The binder, an antibody Fv, covered a mostly helical face of V-type ATP synthase subunit F from Candidatus Methanosuratincola. One helix offered a mix of small, polar and hydrophobic side chains, with a strand on one side and an acidic loop residue beyond its end. A neighbouring helix carried a cluster of positive charges.

Target sequence: MKIFFVGSPQLADGYKIAGVDPIAVATEDDFLQALQSLASNEEAGIVLMDSDYASAVKGKVEKLKIRSKLPVFIEVPGRKTGAAVDLKAMISRIMGVNV

Starting binder: VH: QVQLLESGGKLVKPGGSLRLSCAASGFTFSKYAMIWIRQAPGKGLEWISYIKGNGSIIIYADSLMGRFTISRDNAKNSLYLQMNSLRTEDTAVYYCARLGIVKIIRGLPLHSIDHWGQGTLVTVSS VL: DIVMTQSPLSLPVTPGEPASISCRSSQSSSLLGIGNLLEWYLQKPGQSPQLLIYLASNRASGVPDRFSGSGSGTDFTLKISRVEAEDAGVYYCMQHSFDGYTFGGGTKVEIK

Predicted structure:
């Protein structure tokens, strides 16, 4: 099982350091296409979605969350919430493991 | 030597039901998403439904209006399409097909329809 | 919903001549700015379809180099540099979307 992040390039490096596979996107269309690709990925267990992008396409994100039993799609703070988020603690909580 | 073989196509009356099967061999069936595609006589291709390898995601074309159900039995290497409330416009050759990875781009697998069955004919007629 | 429009509907071609098939999509489908999620399929008479091109321009394994795909955004073209008899059949473009797959209406290539 793998954990992916889809979102802004500015957040992607932090996730990579935390052991999450980052997918940097620049447009809402690229965001949706990356989610579709990860939905069909047989090794994807968790997909972390940048909330700035997810909120802009809320209807499609909600549809994806409903139809997907695996991977689980989880919204995470975007750029606007700042650097106060402890990515390692958040990821450990999501995975159910200590960092 | 990937092989996909559809079966179960026959003549049915409007309003009837029919279950199609697709037997898979030559690959690890449970690791591949599968789809159904149909083609009415003399017409183009129409995607019907998608099911992920582990069955965790199922998608239907909106045009089906809930009349068809895709399922799989990974222990039997089999894909199914349950068709209910059949209409004359459902007359078609039905293909099962496999989605395989054709490229990996920056950690994202790109899938394409890399193998198709021979098809099975469903005729819906009075 | 995505609408895929192919032209021409029918294309008679003399062997050895080039052929060009157009596909227009109502929406762009791009993957990370690298390429468009557009594919071309050939259905030869009496056969199941087969993949020719993926990502708008990449040839699938075993596809001859006389086939080439091009285009971006919403407008795509399949070219056959010199048509051979075995190239006869119906060509379909197809685009991945969030909610499934959409095929074009097909272009029938006939050898004169």
């Amino acid at each position: 099982m793998k954990i992916f992040f889809v979102g802004s390039p500015q957040l992607a490096d932090g996730y990579k350091i935390a052991g999450v596979d980052p997918i940097a996107v620049a447009t809402e269309d690229d965001f949706l296409q990356a989610l579709q690709s990860l939905a069909s990925n047989e090794e994807a267990g968790i997909v972390l979605m940048d909330s700035d992008y997810a909120s802009a396409v809320k209807g499609k994100v909600e549809k994806l969350k409903i139809r997907s039993k695996l991977p689980v799609f989880i919204e995470v703070p975007g750029r606007k919430t700042g650097a106060a988020v402890d990515l390692k603690a958040m990821i450990s909580r999501i995975m159910g493991v200590n960092v | 030597q990937v092989q996909l073989l559809e079966s179960g196509g026959k003549l049915v009356k409007p309003g009837g039901s029919l279950r199609l099967s697709c037997a898979a061999s030559g690959f690890t069936f449970s690791k591949y998403a599968m789809i159904w595609i149909r083609q009415a006589p003399g017409k183009g291709l129409e995607w019907i439904s998608y099911i992920k390898g582990n069955g965790s995601i199922i998608i239907y074309a909106d045009s089906l209006m809930g009349r068809f159900t895709i399922s799989r039995d990974n222990a039997k290497n089999s894909l199914y399409l349950q068709m209910n409330s059949l209409r004359t416009e459902d007359t078609a050759v039905y293909y099962c097909a496999r989605l395989g990875i054709v490229k990996i781009i920056r950690g994202l697998p790109l899938h394409s329809i890399d193998h198709w069955g021979q098809g099975t004919l469903v005729t819906v007629s009075s | 919903d995505i609408v895929m429009t192919q032209s021409p509907l029918s294309l008679p071609v003399t062997p050895g001549e080039p052929a060009s098939i157009s596909c227009r999509s109502s929406q762009s489908s791009s993957l990370l700015g690298i390429g468009n999620l557009l594919e071309w399929y050939l259905q030869k008479p009496g056969q199941s379809p087969q993949l020719l091109i993926y990502l708008a321009s990449n040839r699938a394994s075993g596809v001859p180099d006389r086939f080439s795909g091009s285009g971006s955004g919403t407008d795509f073209t399949l070219k056959i540099s010199r048509v051979e008899a075995e190239d006869a059949g119906v060509y379909y473009c197809m685009q991945h979307s969030f909610d499934g797959y959409t095929f074009g209406g097909g272009t029938k290539v006939e050898i004169k």

All structures and effects on binding were computed with a model, and none was measured. Binder residues carry H: for the heavy chain or L: for the light chain, while target residues have no prefix. Numbering runs sequentially along each chain and follows no antibody scheme. Each round applied one or more swaps to the template, meaning the best design up to that point.

## Round 1: L:D99G

L:D99, in CDR-L3, formed salt bridges with target K60, K63 and R67 and lay against K63. For the L:D99G variant, binding to the target probably deteriorated sharply. The model could no longer place the binder reliably. Glycine has no side chain to answer the positive cluster, and it may also have loosened the loop.

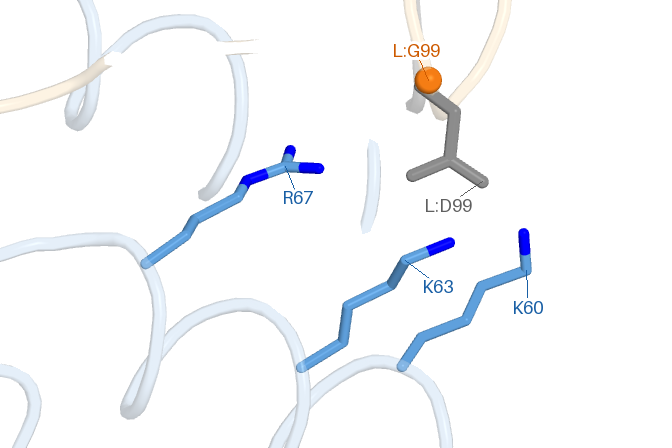
L:D99G is overlaid on the template's pose, with the old residue in gray, the new one in orange and target K60, K63 and R67 in blue. In every panel, a dashed line is a polar contact in that particular model; the discussion ignores those that don't recur across predictions.

## Round 2: H:S56W

In CDR-H2, H:S56 nestled against K69 and L70 and hydrogen-bonded to their backbones. H:S56W was expected to weaken binding, and the starting design remained the template. No dependable pose emerged, but a site so close to the target's main chain plausibly lacked room for tryptophan.

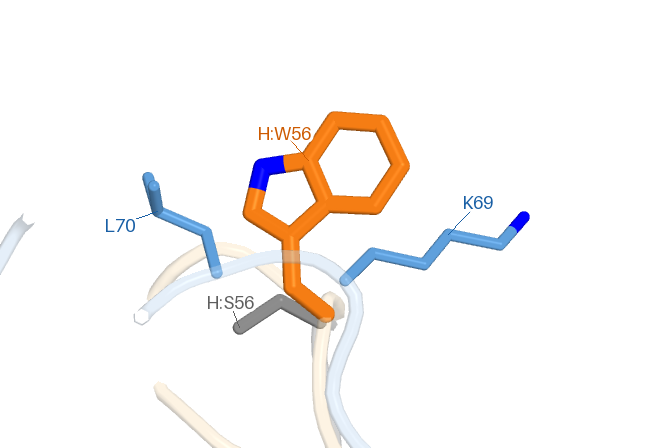
H:S56W is shown beside target K69 and L70.

## Round 3: H:H111F

H:H111, in CDR-H3, rested on S40 and hydrogen-bonded to it. What H:H111F did to predicted binding was strengthen it, and this variant became the template.

Phenylalanine still lay on S40 but could not make the hydrogen bond. The contact of L:L31 with Q33 and the backbone bond of L:S97 to Q36 also disappeared, so the contacts did not explain the gain. Perhaps a nonpolar ring was cheaper to bury than histidine, which must shed bound water.

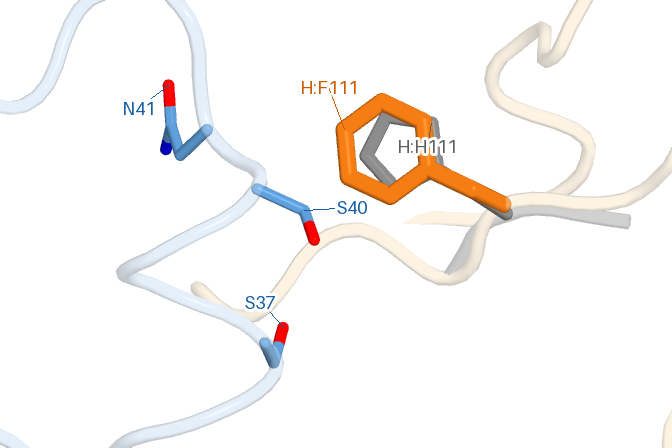
H:H111F is shown with target S37, S40 and N41.

## Round 4: L:S30Q

L:S30, in CDR-L1, only grazed D30 and Q33. With L:S30Q, binding probably became much weaker. The complex had no trustworthy pose to inspect. One possibility is that the loop needed a small residue here to hold its shape, however little that residue touched the target.

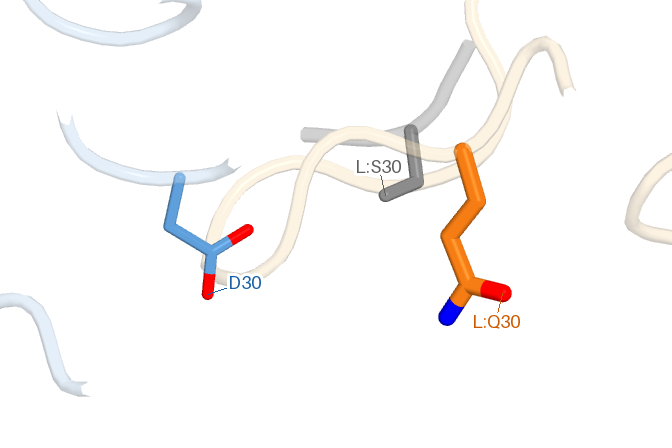
L:S30Q is overlaid on the template's pose near target D30.

## Round 5: H:I57D

H:I57, in CDR-H2, sat against A39 and S68. H:I57D was expected to reduce binding and was set aside.

The aspartate leaned on R67 and formed a salt bridge with it, while H:K52 gained contact with A39. However, R67 lost both its salt bridge to L:D99 and its hydrogen bond to the L:F98 backbone. The new charge seemed to compete for an arginine that already had good partners.

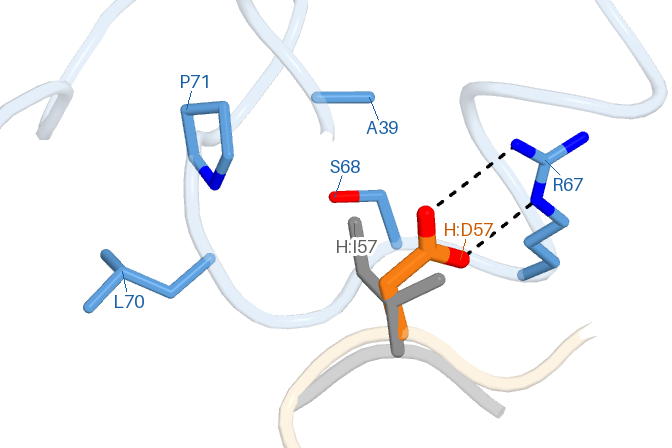
H:I57D is shown among target A39, R67, S68 and L70.

## Round 6: H:I57F

The same isoleucine, lying on A39 and S68, was next swapped for phenylalanine. The predicted effect of H:I57F was to strengthen binding greatly, and it joined H:H111F in the template.

The ring kept the old contacts and reached Q36, L64 and R67 as well. Next door, H:I58 gained a backbone-to-backbone hydrogen bond with R67. H:K52 also settled against A39, and L:L31 returned to Q33. A flat hydrophobic ring probably filled the space between the helices better than isoleucine, without drawing R67 away from the light chain.

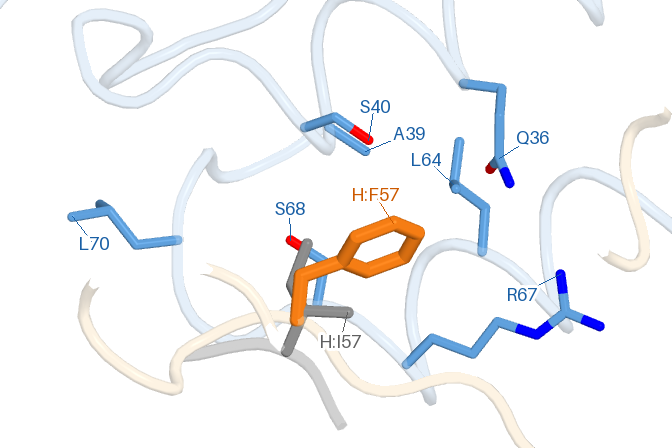
H:I57F is shown with target Q36, A39, L64, R67 and S68.

## Round 7: L:L32F

In this template, L:L32 of CDR-L1 touched D30 and bonded to it through the binder's backbone. For the L:L32F variant, binding probably stayed about the same, so the template was unchanged.

The ring spread over D30, Q33 and A34, and the backbone bond moved to Q33. L:S30 also bonded to Q33, and H:K52 reached N41. In exchange, H:F57 left Q36 and H:P109 let go of S37 and N41. Gains and losses apparently cancelled.

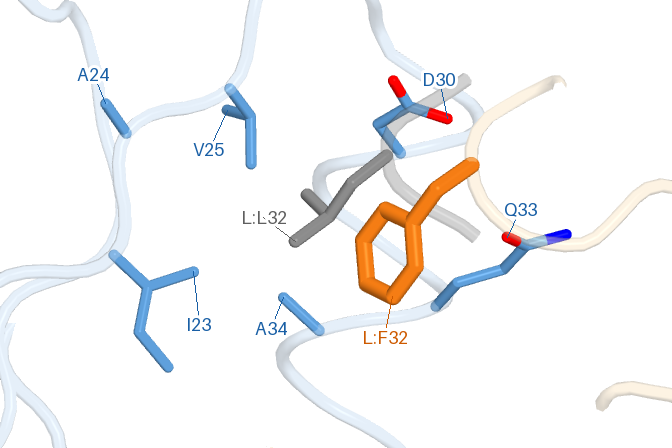
L:L32F is shown with target V25, D30, Q33 and A34.

## Round 8: H:G107N

H:G107, in CDR-H3, brushed F4 and I23. H:G107N was expected to leave binding much as it was, and it was not kept. Asparagine came near P22 and N41 too, but every contact remained faint, suggesting an edge position with spare room and little to grip.

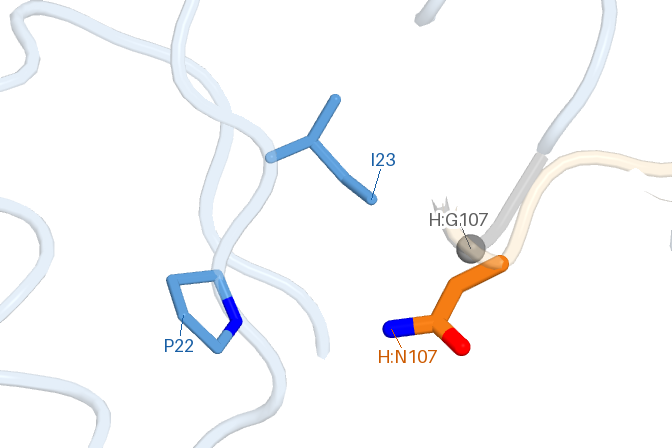
H:G107N is shown beside target P22 and I23.

## Round 9: H:A33Y and L:F98V

H:A33, in CDR-H1, scarcely reached E42. L:F98, in CDR-L3, lay against target L32, K60, K63 and L64, with its backbone bonded to Q36 and R67. What H:A33Y and L:F98V together did to modelled binding was weaken it severely.

No reliable pose remained. Valine may have been too short to fill the ring's place, or tyrosine may have crowded its surroundings. The pairing left these explanations unresolved.

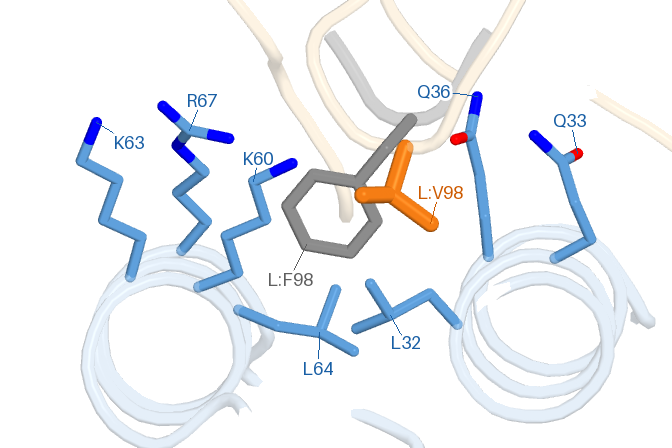
L:F98V is shown among target L32, Q36, K60, K63, L64 and R67.

## Round 10: H:I59N

H:I59, in CDR-H2, rested against R67. For the H:I59N variant, binding probably persisted almost unchanged, and the template kept isoleucine. Asparagine preserved the contact and added a hydrogen bond to R67. That benefit may have been offset nearby, where H:F57 lost Q36 and L:F98 lost both its bond to Q36 and its contact with K63.

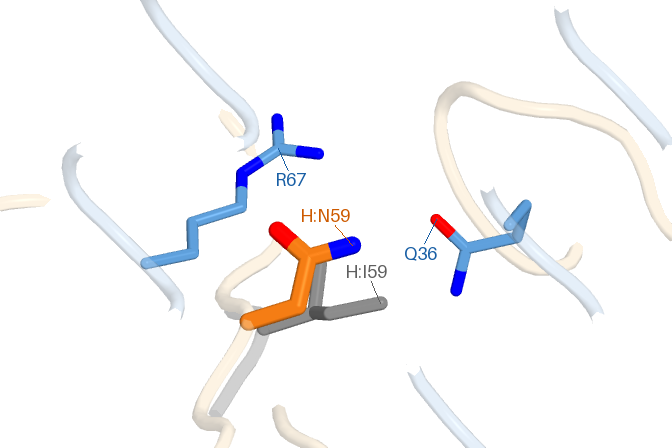
H:I59N is shown with target Q36 and R67.

## Round 11: L:S30Y

This round returned to L:S30, still in only glancing contact with D30 and Q33. L:S30Y was expected to weaken binding greatly.

Tyrosine found no consistent partner on the target. In the heavy chain, H:P109 lost S37 and N41, and H:F111 lost S40. Together with the glutamine result, this suggested that bulk here disturbed how the loops sat on the helix.

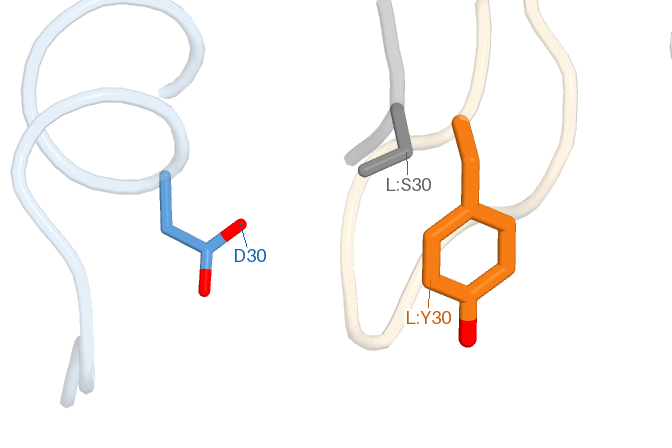
L:S30Y is shown near target D30.

## Round 12: H:K52D and L:L31P

H:K52, in CDR-H2, hydrogen-bonded to the backbones of A39, N41 and L70 while lying against A39, S40 and E42. L:L31, in CDR-L1, touched Q33. The computed effect of H:K52D with L:L31P was a large loss of binding.

The binder's placement became uncertain. Lysine can donate hydrogen bonds to backbone carbonyls, which a charged aspartate cannot, and proline restricts a loop's shape. Either swap could have done the damage.

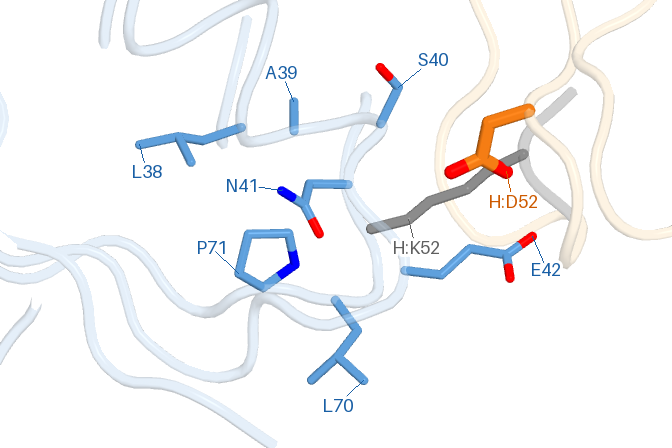
H:K52D is shown with target A39, S40, N41, E42 and L70.

## Round 13: H:K52D and H:F57I

H:K52D again removed the lysine that held the backbones of A39, N41 and L70, while H:F57I removed the ring spanning Q36, A39, L64, R67 and S68. For this variant, binding probably deteriorated drastically.

The binder took a different pose, with H:I57 on A89 and H:D52 lacking any stable contact. Undoing the favourable swap of round 6 likely contributed, so the cost of H:K52D alone remained unknown.

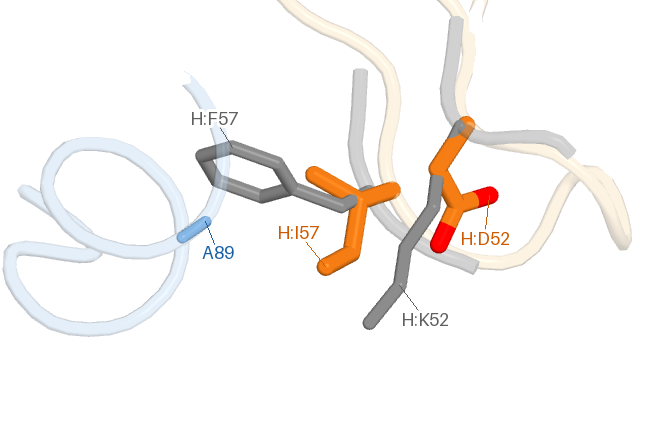
H:F57I and H:K52D are shown with the two designs overlaid, alongside target A89.

## Round 14: H:F57W

Here H:F57, seated among Q36, A39, L64, R67 and S68, was enlarged to tryptophan. H:F57W was expected to weaken binding severely. The model found no convincing pose. Since phenylalanine had outperformed isoleucine, the site seemed to reward added bulk only up to the size and shape of a single ring.

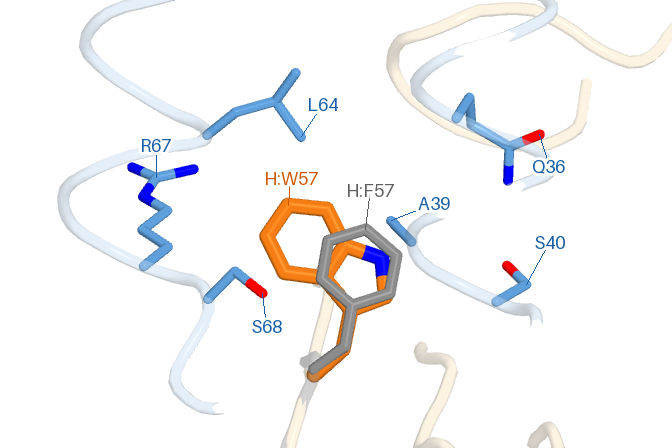
H:F57W is shown among target Q36, A39, L64, R67 and S68.

## Round 15: H:K31H and H:G53D

H:K31, in CDR-H1, lightly touched E42, and H:G53, in CDR-H2, bonded to that glutamate through its own backbone. What H:K31H and H:G53D did to predicted binding was weaken it greatly.

Histidine kept the faint contact, but aspartate placed a negative charge close to E42, and H:K52 no longer lay against the glutamate. Repulsion was the likeliest explanation, although neither swap was tested alone.

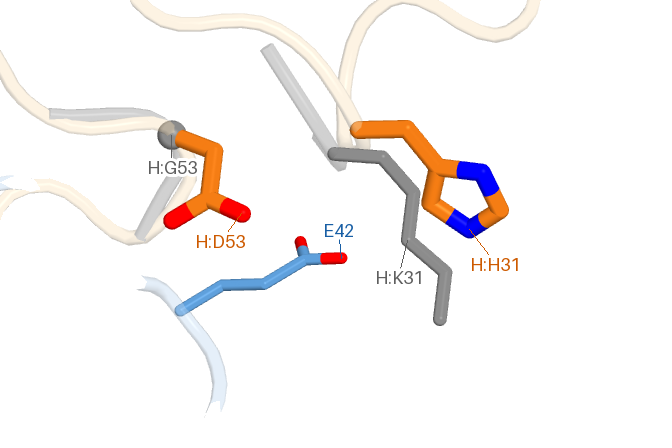
H:G53D and H:K31H are shown around target E42.

## Round 16: H:I58M and H:L108T

H:I58, in CDR-H2, shared a main-chain hydrogen bond with R67. H:L108, in CDR-H3, covered a largely hydrophobic patch formed by I23, A34, S37 and L38. With H:I58M and H:L108T, binding probably fell steeply.

Methionine preserved the main-chain bond, whereas threonine merely skimmed S37. H:F57 also lost Q36, and L:S29 and L:L31 lost Q33. Uncovering the patch was a plausible cause, though methionine could have contributed.

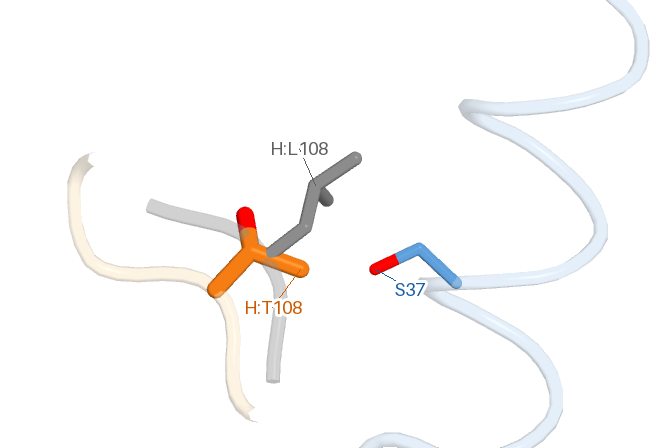
H:L108T is shown with the two designs overlaid, beside target S37.

## Round 17: H:P109F and L:L32F

H:P109, in CDR-H3, touched N41 and made a backbone hydrogen bond to S37, while L:L32 touched and bonded to D30. H:P109F with L:L32F was expected to improve binding, and both entered the template.

H:F109 kept the proline's contacts, L:F32 held D30 and added V25, and H:F57 lost Q36. Because L:L32F alone had been neutral, the gain appeared to need H:P109F, either by itself or in cooperation with the other ring. These modest contact changes did not reveal why.

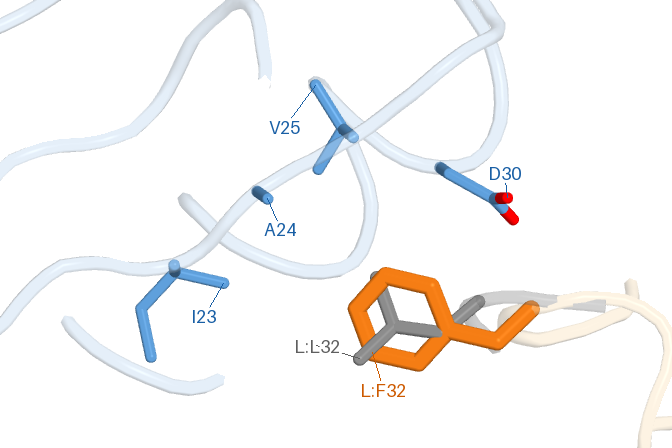
L:L32F is shown with target I23, A24, V25 and D30.

## Round 18: H:G53S and H:L108D

The backbone of H:G53 still bonded to E42, and H:L108 still covered I23, A34, S37 and L38. The modelled effect of H:G53S with H:L108D was much weaker binding, so neither was kept.

Serine hydrogen-bonded to E42, but H:K52 and H:N54 lost their hold on that residue, and H:Y50 lost its bond to S40. Aspartate hardly reached S37 and N41. A short, charged side chain probably suited the hydrophobic patch poorly, although serine may have shared the blame.

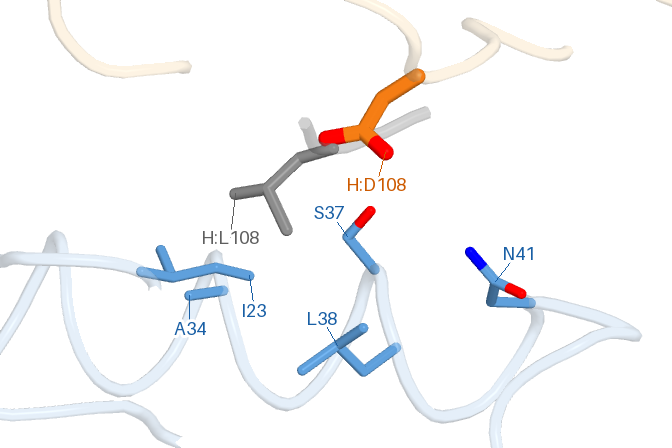
H:L108D is shown with target I23, A34, S37, L38 and N41.

## The resulting design

The best design overall came from round 17 and carried H:I57F, H:P109F, H:H111F and L:L32F. It was predicted to bind far better than the starting antibody, and its interface was modelled with confidence.

Final binder: VH: QVQLLESGGKLVKPGGSLRLSCAASGFTFSKYAMIWIRQAPGKGLEWISYIKGNGSFIIYADSLMGRFTISRDNAKNSLYLQMNSLRTEDTAVYYCARLGIVKIIRGLFLFSIDHWGQGTLVTVSS VL: DIVMTQSPLSLPVTPGEPASISCRSSQSSSLFGIGNLLEWYLQKPGQSPQLLIYLASNRASGVPDRFSGSGSGTDFTLKISRVEAEDAGVYYCMQHSFDGYTFGGGTKVEIK

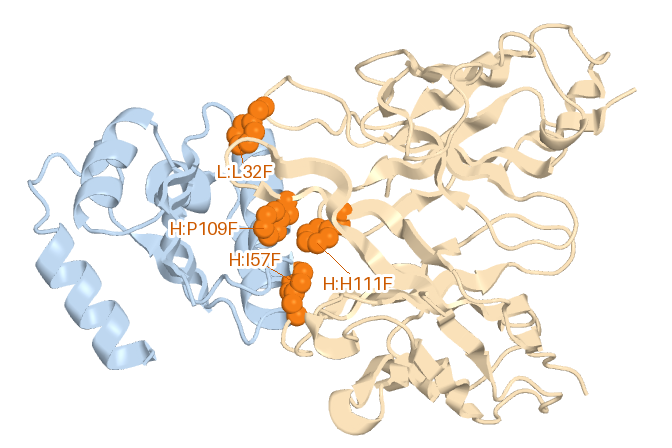
The whole final complex is shown with the target in pale blue, the binder in pale orange and the side chains that differ from the start as orange spheres.

## What this target wants

The predictions favoured phenylalanine at H:57, bridging the helices between A39 and L64. This was the only single swap with a large predicted gain, and isoleucine, aspartate and tryptophan all fared worse. They also favoured phenylalanine at H:111 over S40, and the pair H:F109 and L:F32 near N41 and V25.

Around those rings, the predictions favoured keeping an acid at L:99 to face K60, K63 and R67, and small serines at H:56 and L:30. They also supported lysine at H:52 for the target's backbone, glycine at H:53 beside E42, leucine at H:108 on the hydrophobic patch and phenylalanine at L:98, although that evidence came only from paired swaps. H:59 and H:107 tolerated asparagine without benefit.

The changes to avoid, on these predictions, were added bulk at H:56 or L:30, an acid beside E42 or competing for R67, and short polar replacements for H:L108. A new hydrogen bond or salt bridge brought no predicted gain when it came with the loss of established contacts nearby.